A binder for the DUF1654 domain-containing protein of Pseudomonas faces a surface of mixed chemistry. Aliphatic and aromatic side chains on helices and loops lie close to charged and polar groups, so covering the oily parts also means accommodating neighbors that are normally surrounded by water.

The target sequence is: MRTSPSFSTTPPHTYERIGHRLRDLVSAPKAQRLQCVTVRRLKEEDPADWRRVINEIAGTAGVKVEDLGNEAYRIAWSDYCDY

The starting design, a helical minibinder of 94 residues, is: AMRKLNRIERALERVERRVDRLLAESRAGGDRREIRRKTRKARKRYDKLSQRWVEVKAEAERNGEATREVRNKLNKLIVMMIFIRYFLRVLENQ

Predicted starting complex, target first:
């Protein structure tokens, strides 16, 4: 039996890096004005880690995540508090 | 409602700073037992604040107090909660 050790040597690094990139995108002035942002996986980002990041964000109180296809998502935080 | 939300915001800022320090300590090879203990404490504080946010939102809606300013603050706090929660998970998986 063989397991690939390469993915286990970098999971925290890759996962954490995606989170920092998404924090920058969410914090951008345009995203803050709109209270949403569209994000897409970069080629160098591991698809499993990407999915895990999106799932964590979607689990947050007040957040809605819409799958747009082509590994793109809309992350929105305005509709939860819309009056 | 705004006074309660400002208190939540200040508390979340403190948790955020603690999480950032723990991430730095983890990358620097710090004491794993201490990092794990402090992560558990930060998670408990975050969970209480997240629940408090839900309660304050519901109270504001029931009382007709979800003004534009209150909604804007509620939404701003969501952004903080997203990344505090995310990085707590990073620490917990180490």
């Amino acid at each position: 039996m063989r397991t690939s050790p390469s993915f286990s040597t970098t999971p925290p690094h890759t996962y954490e890096r995606i989170g920092h990139r998404l924090r920058d995108l969410v914090s951008a002035p345009k995203a803050q004005r709109l209270q949403c942002v569209t994000v897409r996986r970069l080629k160098e980002e591991d698809p499993a880690d990407w999915r895990r990041v999106i799932n964590e964000i979607a689990g947050t109180a007040g957040v809605k995540v819409e799958d747009l296809g082509n590994e793109a998502y809309r992350i929105a935080w305005s509709d939860y508090c819309d009056y | 409602a705004m006074r309660k939300l400002n208190r939540i915001e200040r508390a979340l800022e403190r948790v955020e700073r603690r999480v950032d320090r723990l991430l730095a300590e983890s990358r620097a090879g710090g004491d794993r037992r201490e990092i794990r203990r402090k992560t558990r404490k930060a998670r408990k504080r975050y969970d209480k604040l997240s629940q408090r946010w839900v309660e304050v939102k519901a109270e504001a809606e029931r009382n007709g107090e979800a003004t534009r300013e209150v909604r804007n603050k509620l939404n701003k706090l969501i952004v903080m909660m997203i990344f505090i929660r995310y990085f707590l998970r990073v620490l917990e998986n180490q």

All structures and binding effects here are model predictions, and experiments might show something different.

The binder initially engages the target mostly through helix 3. Its Val79, Ile82 and Phe83 cover a patch that includes the target's Leu22, Val26, Ile57 and Trp77. Further along, its Tyr86 lies among the target's Tyr15, Gly19 and Val53, while its Arg85 and Arg89 form salt bridges with target Glu56. Each round mutates the running best, initially this design, and mutations are carried forward only when they improve on it.

Round 1 makes Lys57Met in helix 2, and predicted affinity stays about level. Neither the charged lysine nor the nonpolar methionine has a lasting contact with the target. Some contacts rearrange elsewhere, without net benefit.

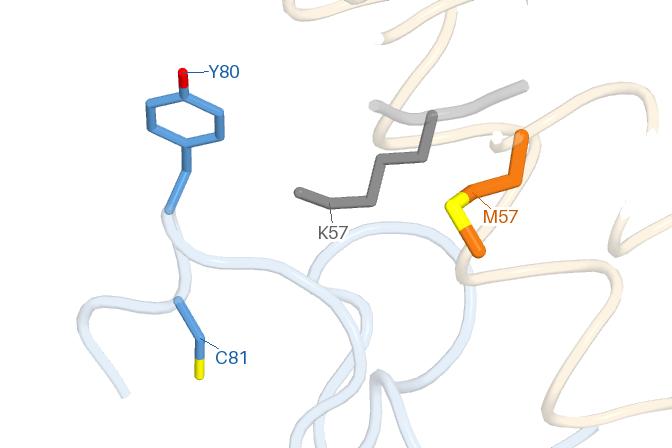
Lys57Met, with the old side chain in gray, the new one in orange, and the target's Tyr80 and Cys81 in blue. In every panel, a dashed line is a polar contact in that particular model; some don't hold up in repeat predictions, and the text doesn't count them.

In round 2, Val79Ile/Arg85Trp scores about the same as the running best. Isoleucine keeps the contact with target Trp77 but loses Val26. Tryptophan rests against target Glu56, giving up arginine's salt bridge and backbone hydrogen bond. Those polar bonds appear dispensable here, although new salt bridges elsewhere may compensate.

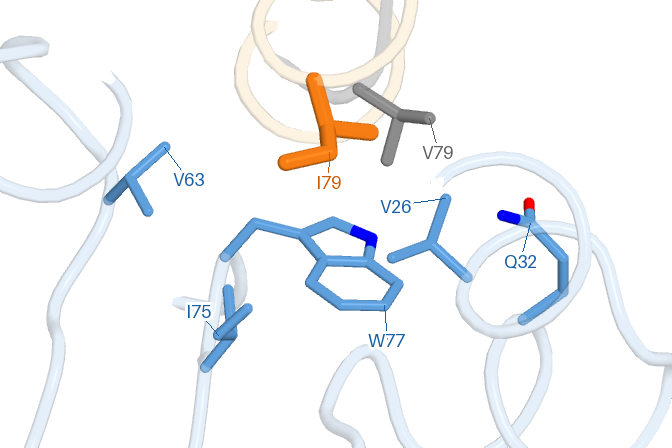
Val79Ile beside the target's Val26, Val63 and Trp77.

Tyr86Arg, in round 3, is predicted to diminish binding. Tyrosine packs against the target's Tyr15, Gly19, Val53 and Glu56 and hydrogen-bonds to the backbone of Tyr15 and Gly19. Arginine loses those hydrogen bonds and the packing on Tyr15 and Val53. It pairs with Glu56, but the binder's Arg85 ceases to do so. A flexible, charged chain seems a poor substitute for a ring in this partly nonpolar site.

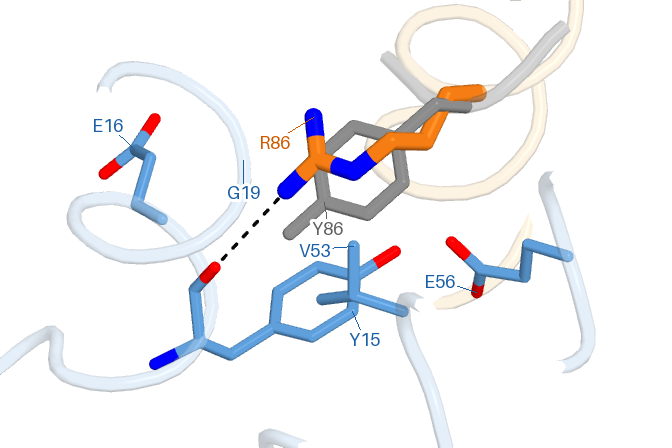
Tyr86Arg among the target's Tyr15, Gly19, Val53 and Glu56.

Round 4 introduces Glu61Tyr in helix 2, leaving predicted binding essentially unchanged. The glutamate only grazes target Tyr80, and the tyrosine finds no steady partner, so its ring adds no evident packing.

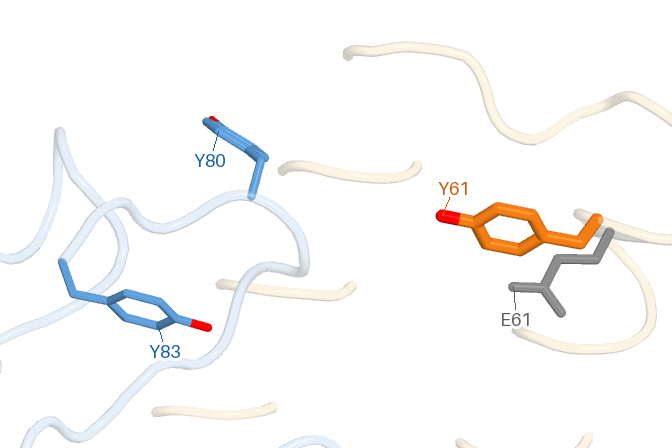
Glu61Tyr with the target's Tyr80 and Tyr83.

With Leu74Phe/Tyr86Ala in round 5, predicted affinity falls. The binder's Leu74, in helix 3, has no regular target contact to lose, whereas alanine at 86 removes a well-packed ring. That makes position 86 the likelier cause, but the variant cannot be placed reliably on the target, and this round cannot separate the mutations.

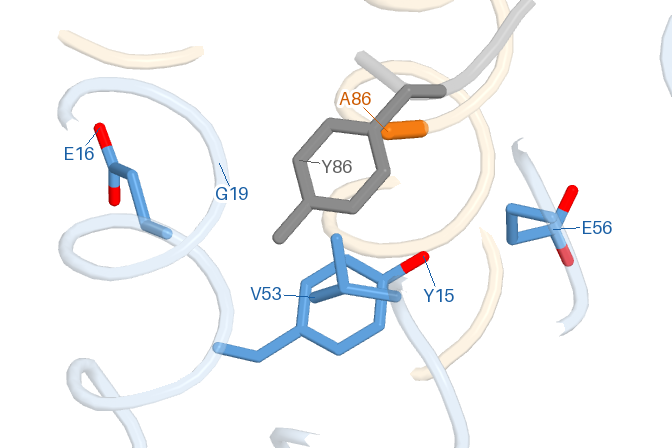
Tyr86Ala, one mutation of the pair, with the target's Tyr15, Gly19 and Val53.

Round 6 makes Tyr86Ala alone, and it scores below the running best. Alanine still touches the target's Tyr15 and Glu56, with a backbone hydrogen bond to Tyr15, but no longer reaches Gly19 or Val53. Truncating this side chain is thus enough to incur a penalty, probably because it leaves space unfilled.

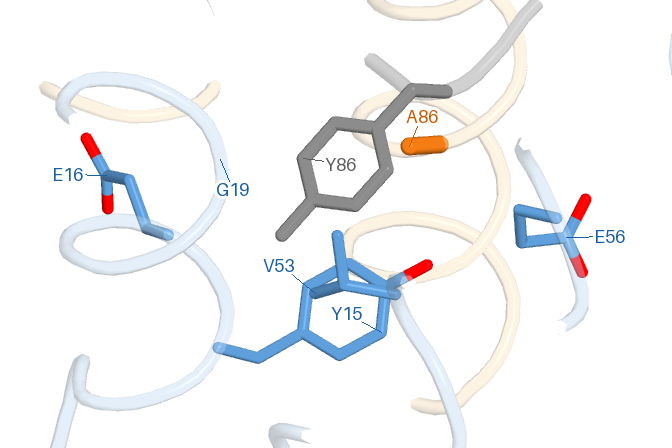
Tyr86Ala with the target's Tyr15, Gly19, Val53 and Glu56.

Arg85Ser/Val90Lys, in round 7, gives a far poorer predicted binder. Beforehand, the binder's Arg85 spans the target's Glu56, Gly59 and Thr60, and its Val90 rests on target Tyr15. Serine may be too short to cover the first surface, and lysine may put charge against the second. With no dependable model of the complex, both explanations remain conjecture.

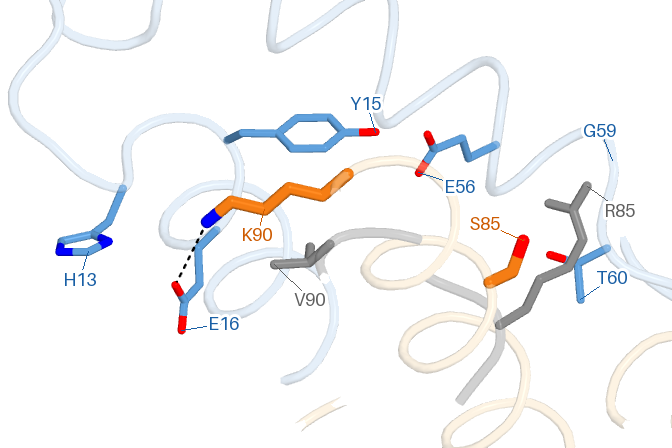
Arg85Ser/Val90Lys with the target's Tyr15, Glu56, Gly59 and Thr60.

In round 8, Arg85Gln/Phe87Val scores far below the running best. Glutamine removes the charge that pairs with target Glu56, and valine removes the ring lying against target His20 and Arg23. Valine also favors helices less than phenylalanine does. The binding arrangement becomes uncertain, and neither mutation can be blamed alone.

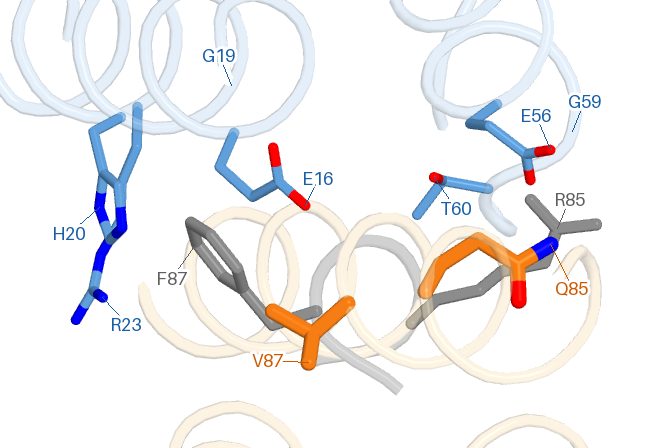
Arg85Gln/Phe87Val with the target's His20, Arg23, Glu56 and Thr60.

Round 9 brings Arg71Lys/Asn75Gly, early in helix 3, and the pair is predicted to boost binding. Lysine forms a salt bridge with target Asp79, where arginine has no steady partner. Glycine gives up asparagine's hydrogen bond to target Gln35 and only brushes Trp77. The binder shifts, and its helix 1 residues Glu16 and Asp20 gain salt bridges to target Arg23. Removing a side chain may let the helix settle differently, but the mutations are not tested separately, and the same Arg23 bridges appear without benefit in rounds 1 and 2. This variant becomes the running best.

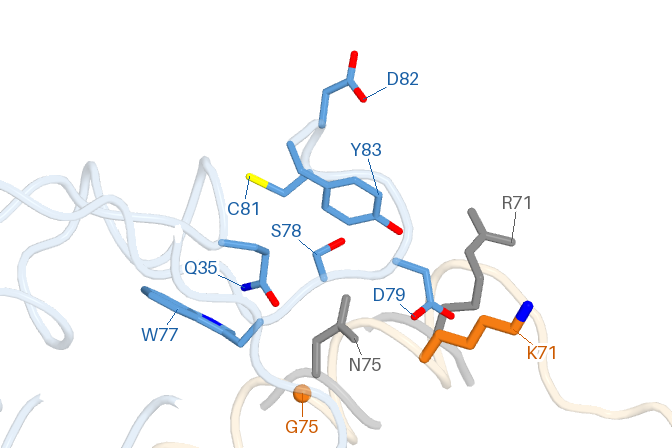
Arg71Lys/Asn75Gly near the target's Gln35, Trp77 and Asp79.

Arg68Trp/Asn72Met, in round 10, scores level with the new running best. Tryptophan lies against target Tyr80, as arginine does. Methionine exchanges a hydrogen bond to target Ser78 for packing on Gln35. This end of helix 3 appears to accept quite different chemistries.

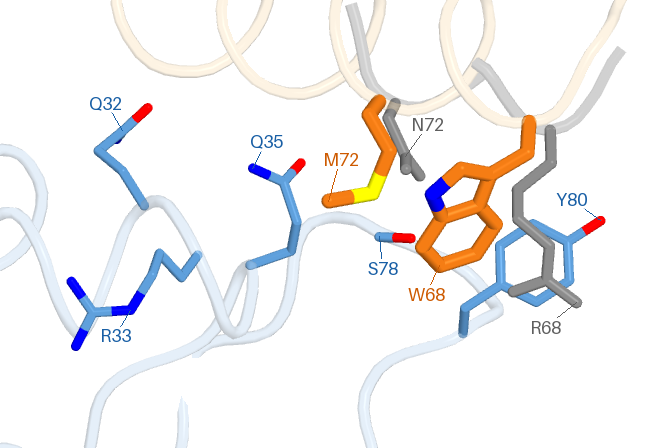
Arg68Trp/Asn72Met near the target's Gln35, Ser78 and Tyr80.

Round 11 combines Leu23Glu/Val79Phe, and predicted affinity falls sharply. In helix 1, leucine only skims the target's Glu16 and His20, and glutamate makes no lasting contact. At 79, phenylalanine keeps target Val26 but trades Trp77 for Ser27. The binder moves, and its Asp20 loses the bridge to target Arg23. The ring may be too bulky for valine's place, though the new charge in helix 1 could also contribute.

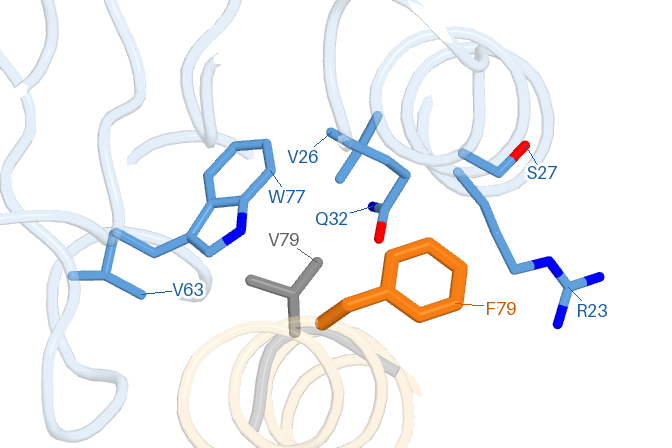
Val79Phe with the target's Val26, Ser27 and Trp77.

In round 12, Asp20Glu/Val90Ile makes a poorer predicted binder. Each side chain grows by one carbon and gains a partner: glutamate adds a hydrogen bond and packing with target His20 while keeping Arg23, and isoleucine adds target Glu16 to Tyr15. However, the binder's Tyr86 loses its hydrogen bond to target Gly19, and its Phe87 leaves target Arg23. Local gains may come at the expense of neighboring fit.

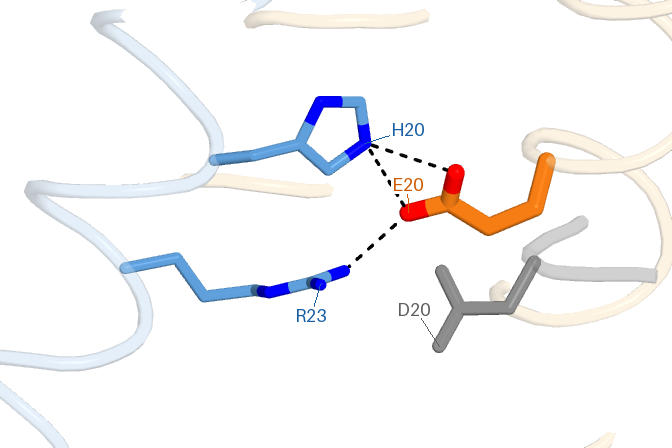
Asp20Glu beside the target's His20 and Arg23.

Phe87Gln, in round 13, has little effect on predicted affinity. The ring covers the target's Glu16, Gly19, His20 and Arg23, whereas glutamine scarcely reaches Arg23. The binder repositions, losing its salt bridges to that arginine while its Trp53 gains the target's Ala61 and Gly62. This alternative packing may offset the loss of the ring.

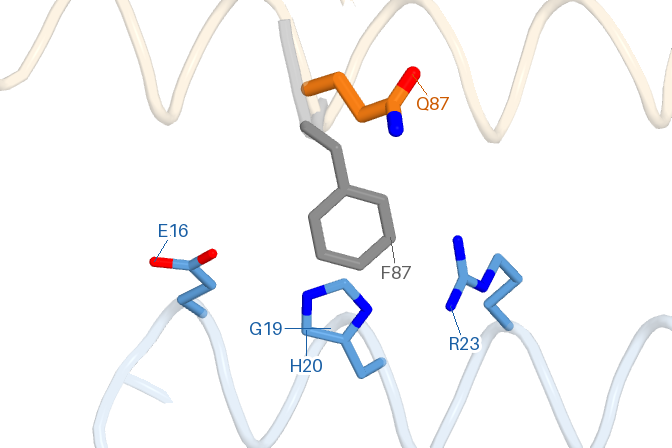
Phe87Gln with the target's Glu16, Gly19, His20 and Arg23.

Round 14 makes Arg27Asp/Asn72Val, which scores on a par with the running best. In helix 1, arginine's hydrogen bond to target His13 and salt bridge to target Glu16 give way to an acid near that same glutamate. Valine swaps the hydrogen bond to target Ser78 for packing on Gln35. Like charges should repel, so the contacts do not readily explain this tolerance.

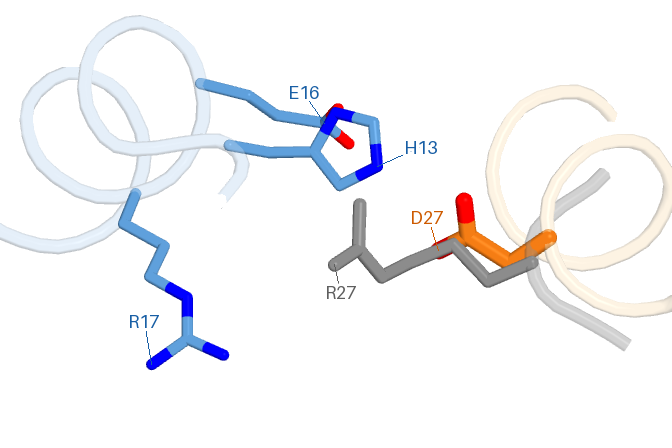
Arg27Asp near the target's His13, Glu16 and Arg17.

With Ile82Leu in round 15, predicted affinity rises greatly. In the running best, this isoleucine in the middle of helix 3 contacts only target Thr60. Leucine keeps that contact and also reaches target Ile57. The two side chains are isomers, but leucine branches one carbon farther from the backbone, which plausibly puts its methyl groups deeper into the nonpolar patch. Its stronger preference for helices may help too. The mutation is carried forward.

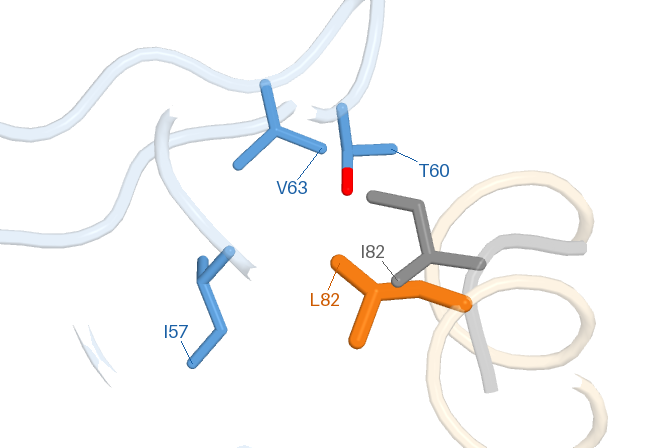
Ile82Leu among the target's Ile57, Thr60 and Val63.

Leu82Asp/Phe83Asn, in round 16, is predicted to diminish binding severely. The leucine covers the target's Ile57 and Thr60, and the phenylalanine its Gly19, Leu22, Arg23 and Val26. No trustworthy placement emerges for the variant. A likely reason is that aspartate and asparagine are costly to strip of water, and this largely oily patch offers little in return.

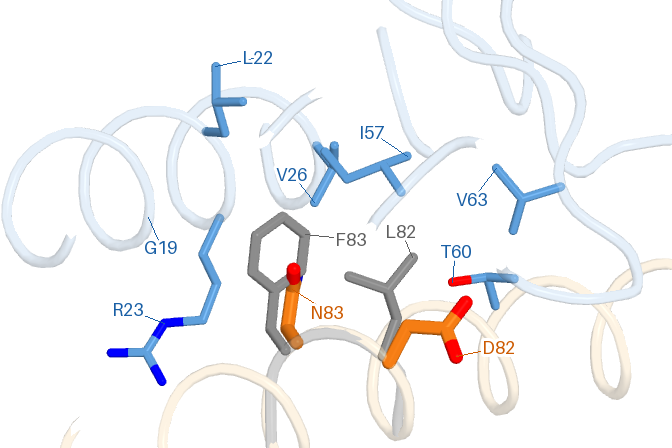
Leu82Asp/Phe83Asn, superimposed on the earlier design's pose, with the target's Leu22, Val26, Ile57 and Thr60.

In round 17, Tyr86Phe/Gln94Met scores above the running best. Phenylalanine lacks tyrosine's hydrogen bonds to the target backbone, yet keeps the packing on Tyr15, Gly19 and Val53 and adds Glu56. At the binder's tail, glutamine's contact with target Pro11 gives way to a glancing one between methionine and target Glu16. Together with rounds 3 and 6, this suggests that the ring matters more than the hydroxyl, although the gain cannot be assigned to either mutation. Both are kept.

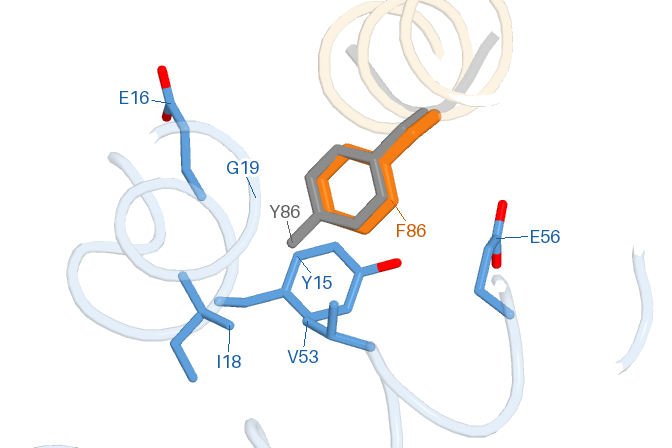
Tyr86Phe among the target's Tyr15, Gly19, Val53 and Glu56.

Round 18 introduces Val79Phe/Phe87Val, yielding a much poorer predicted binder. The swap preserves composition but puts a large side chain where valine meets the target's Val26 and Trp77, and a small one where a ring meets its Gly19, His20 and Arg23. The new contacts cannot be modelled with confidence, but the location of nonpolar bulk seems to matter.

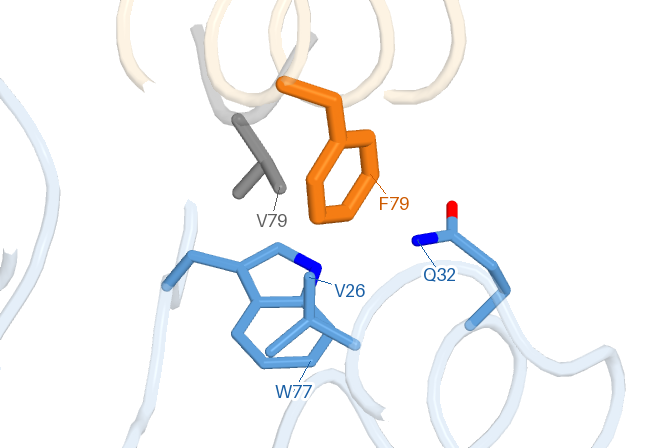
Val79Phe with the target's Val26, Gln32 and Trp77.

Glu16Gln/Arg89Lys, in round 19, leaves predicted affinity about where it is. Glutamine in helix 1 loses the salt bridge to target Arg23, while lysine reproduces arginine's packing and charge pairing with target Glu56. The first bridge appears expendable, and either basic residue seems able to supply the second.

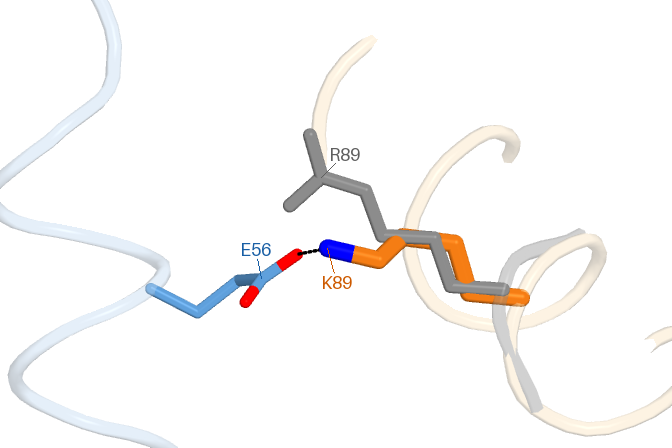
Arg89Lys beside the target's Glu56.

The best design overall comes from round 17. It carries Arg71Lys/Asn75Gly/Ile82Leu/Tyr86Phe/Gln94Met, scores far above the starting design, and has a confidently predicted interface.

Its sequence is: AMRKLNRIERALERVERRVDRLLAESRAGGDRREIRRKTRKARKRYDKLSQRWVEVKAEAERNGEATREVKNKLGKLIVMMLFIRFFLRVLENM

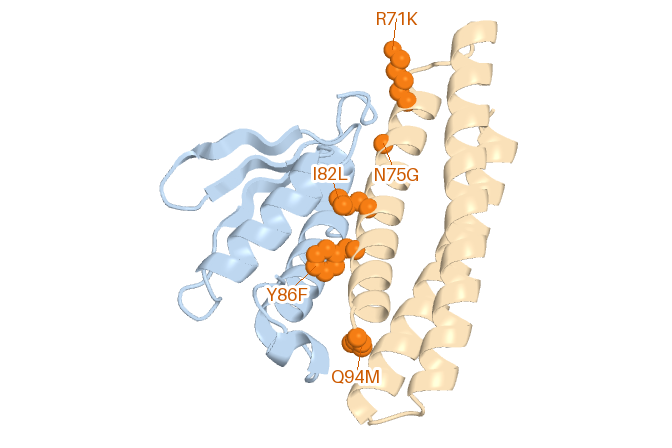
The final complex, with the target in pale blue, the binder in pale orange, and side chains that differ from the start as orange spheres.

For this target, the predictions favor a closely fitted nonpolar face on binder helix 3. That means a compact aliphatic residue at 79 against the target's Val26 and Trp77, leucine at 82 against its Ile57 and Thr60, and an aromatic ring at 86, with no need for a hydroxyl, between its Tyr15, Gly19 and Val53. Leucine at 82 is the only gain traced to a single mutation. The binder's Phe83 and Val90 complete the face, though both are varied only alongside other positions. Lysine at 71 and glycine at 75 are favored as a pair, with the lysine finally resting on target Tyr80.

Around this face, the favored design sets its Glu16 and Asp20 against target Arg23 and a basic residue at 89 against target Glu56, but individual salt bridges often prove expendable. The predictions argue against alanine or arginine at 86 and against making 82 and 83 polar together. Phenylalanine at 79, serine or glutamine at 85, valine at 87, and lysine or isoleucine at 90 also warrant caution, although the evidence against each comes only from paired mutations.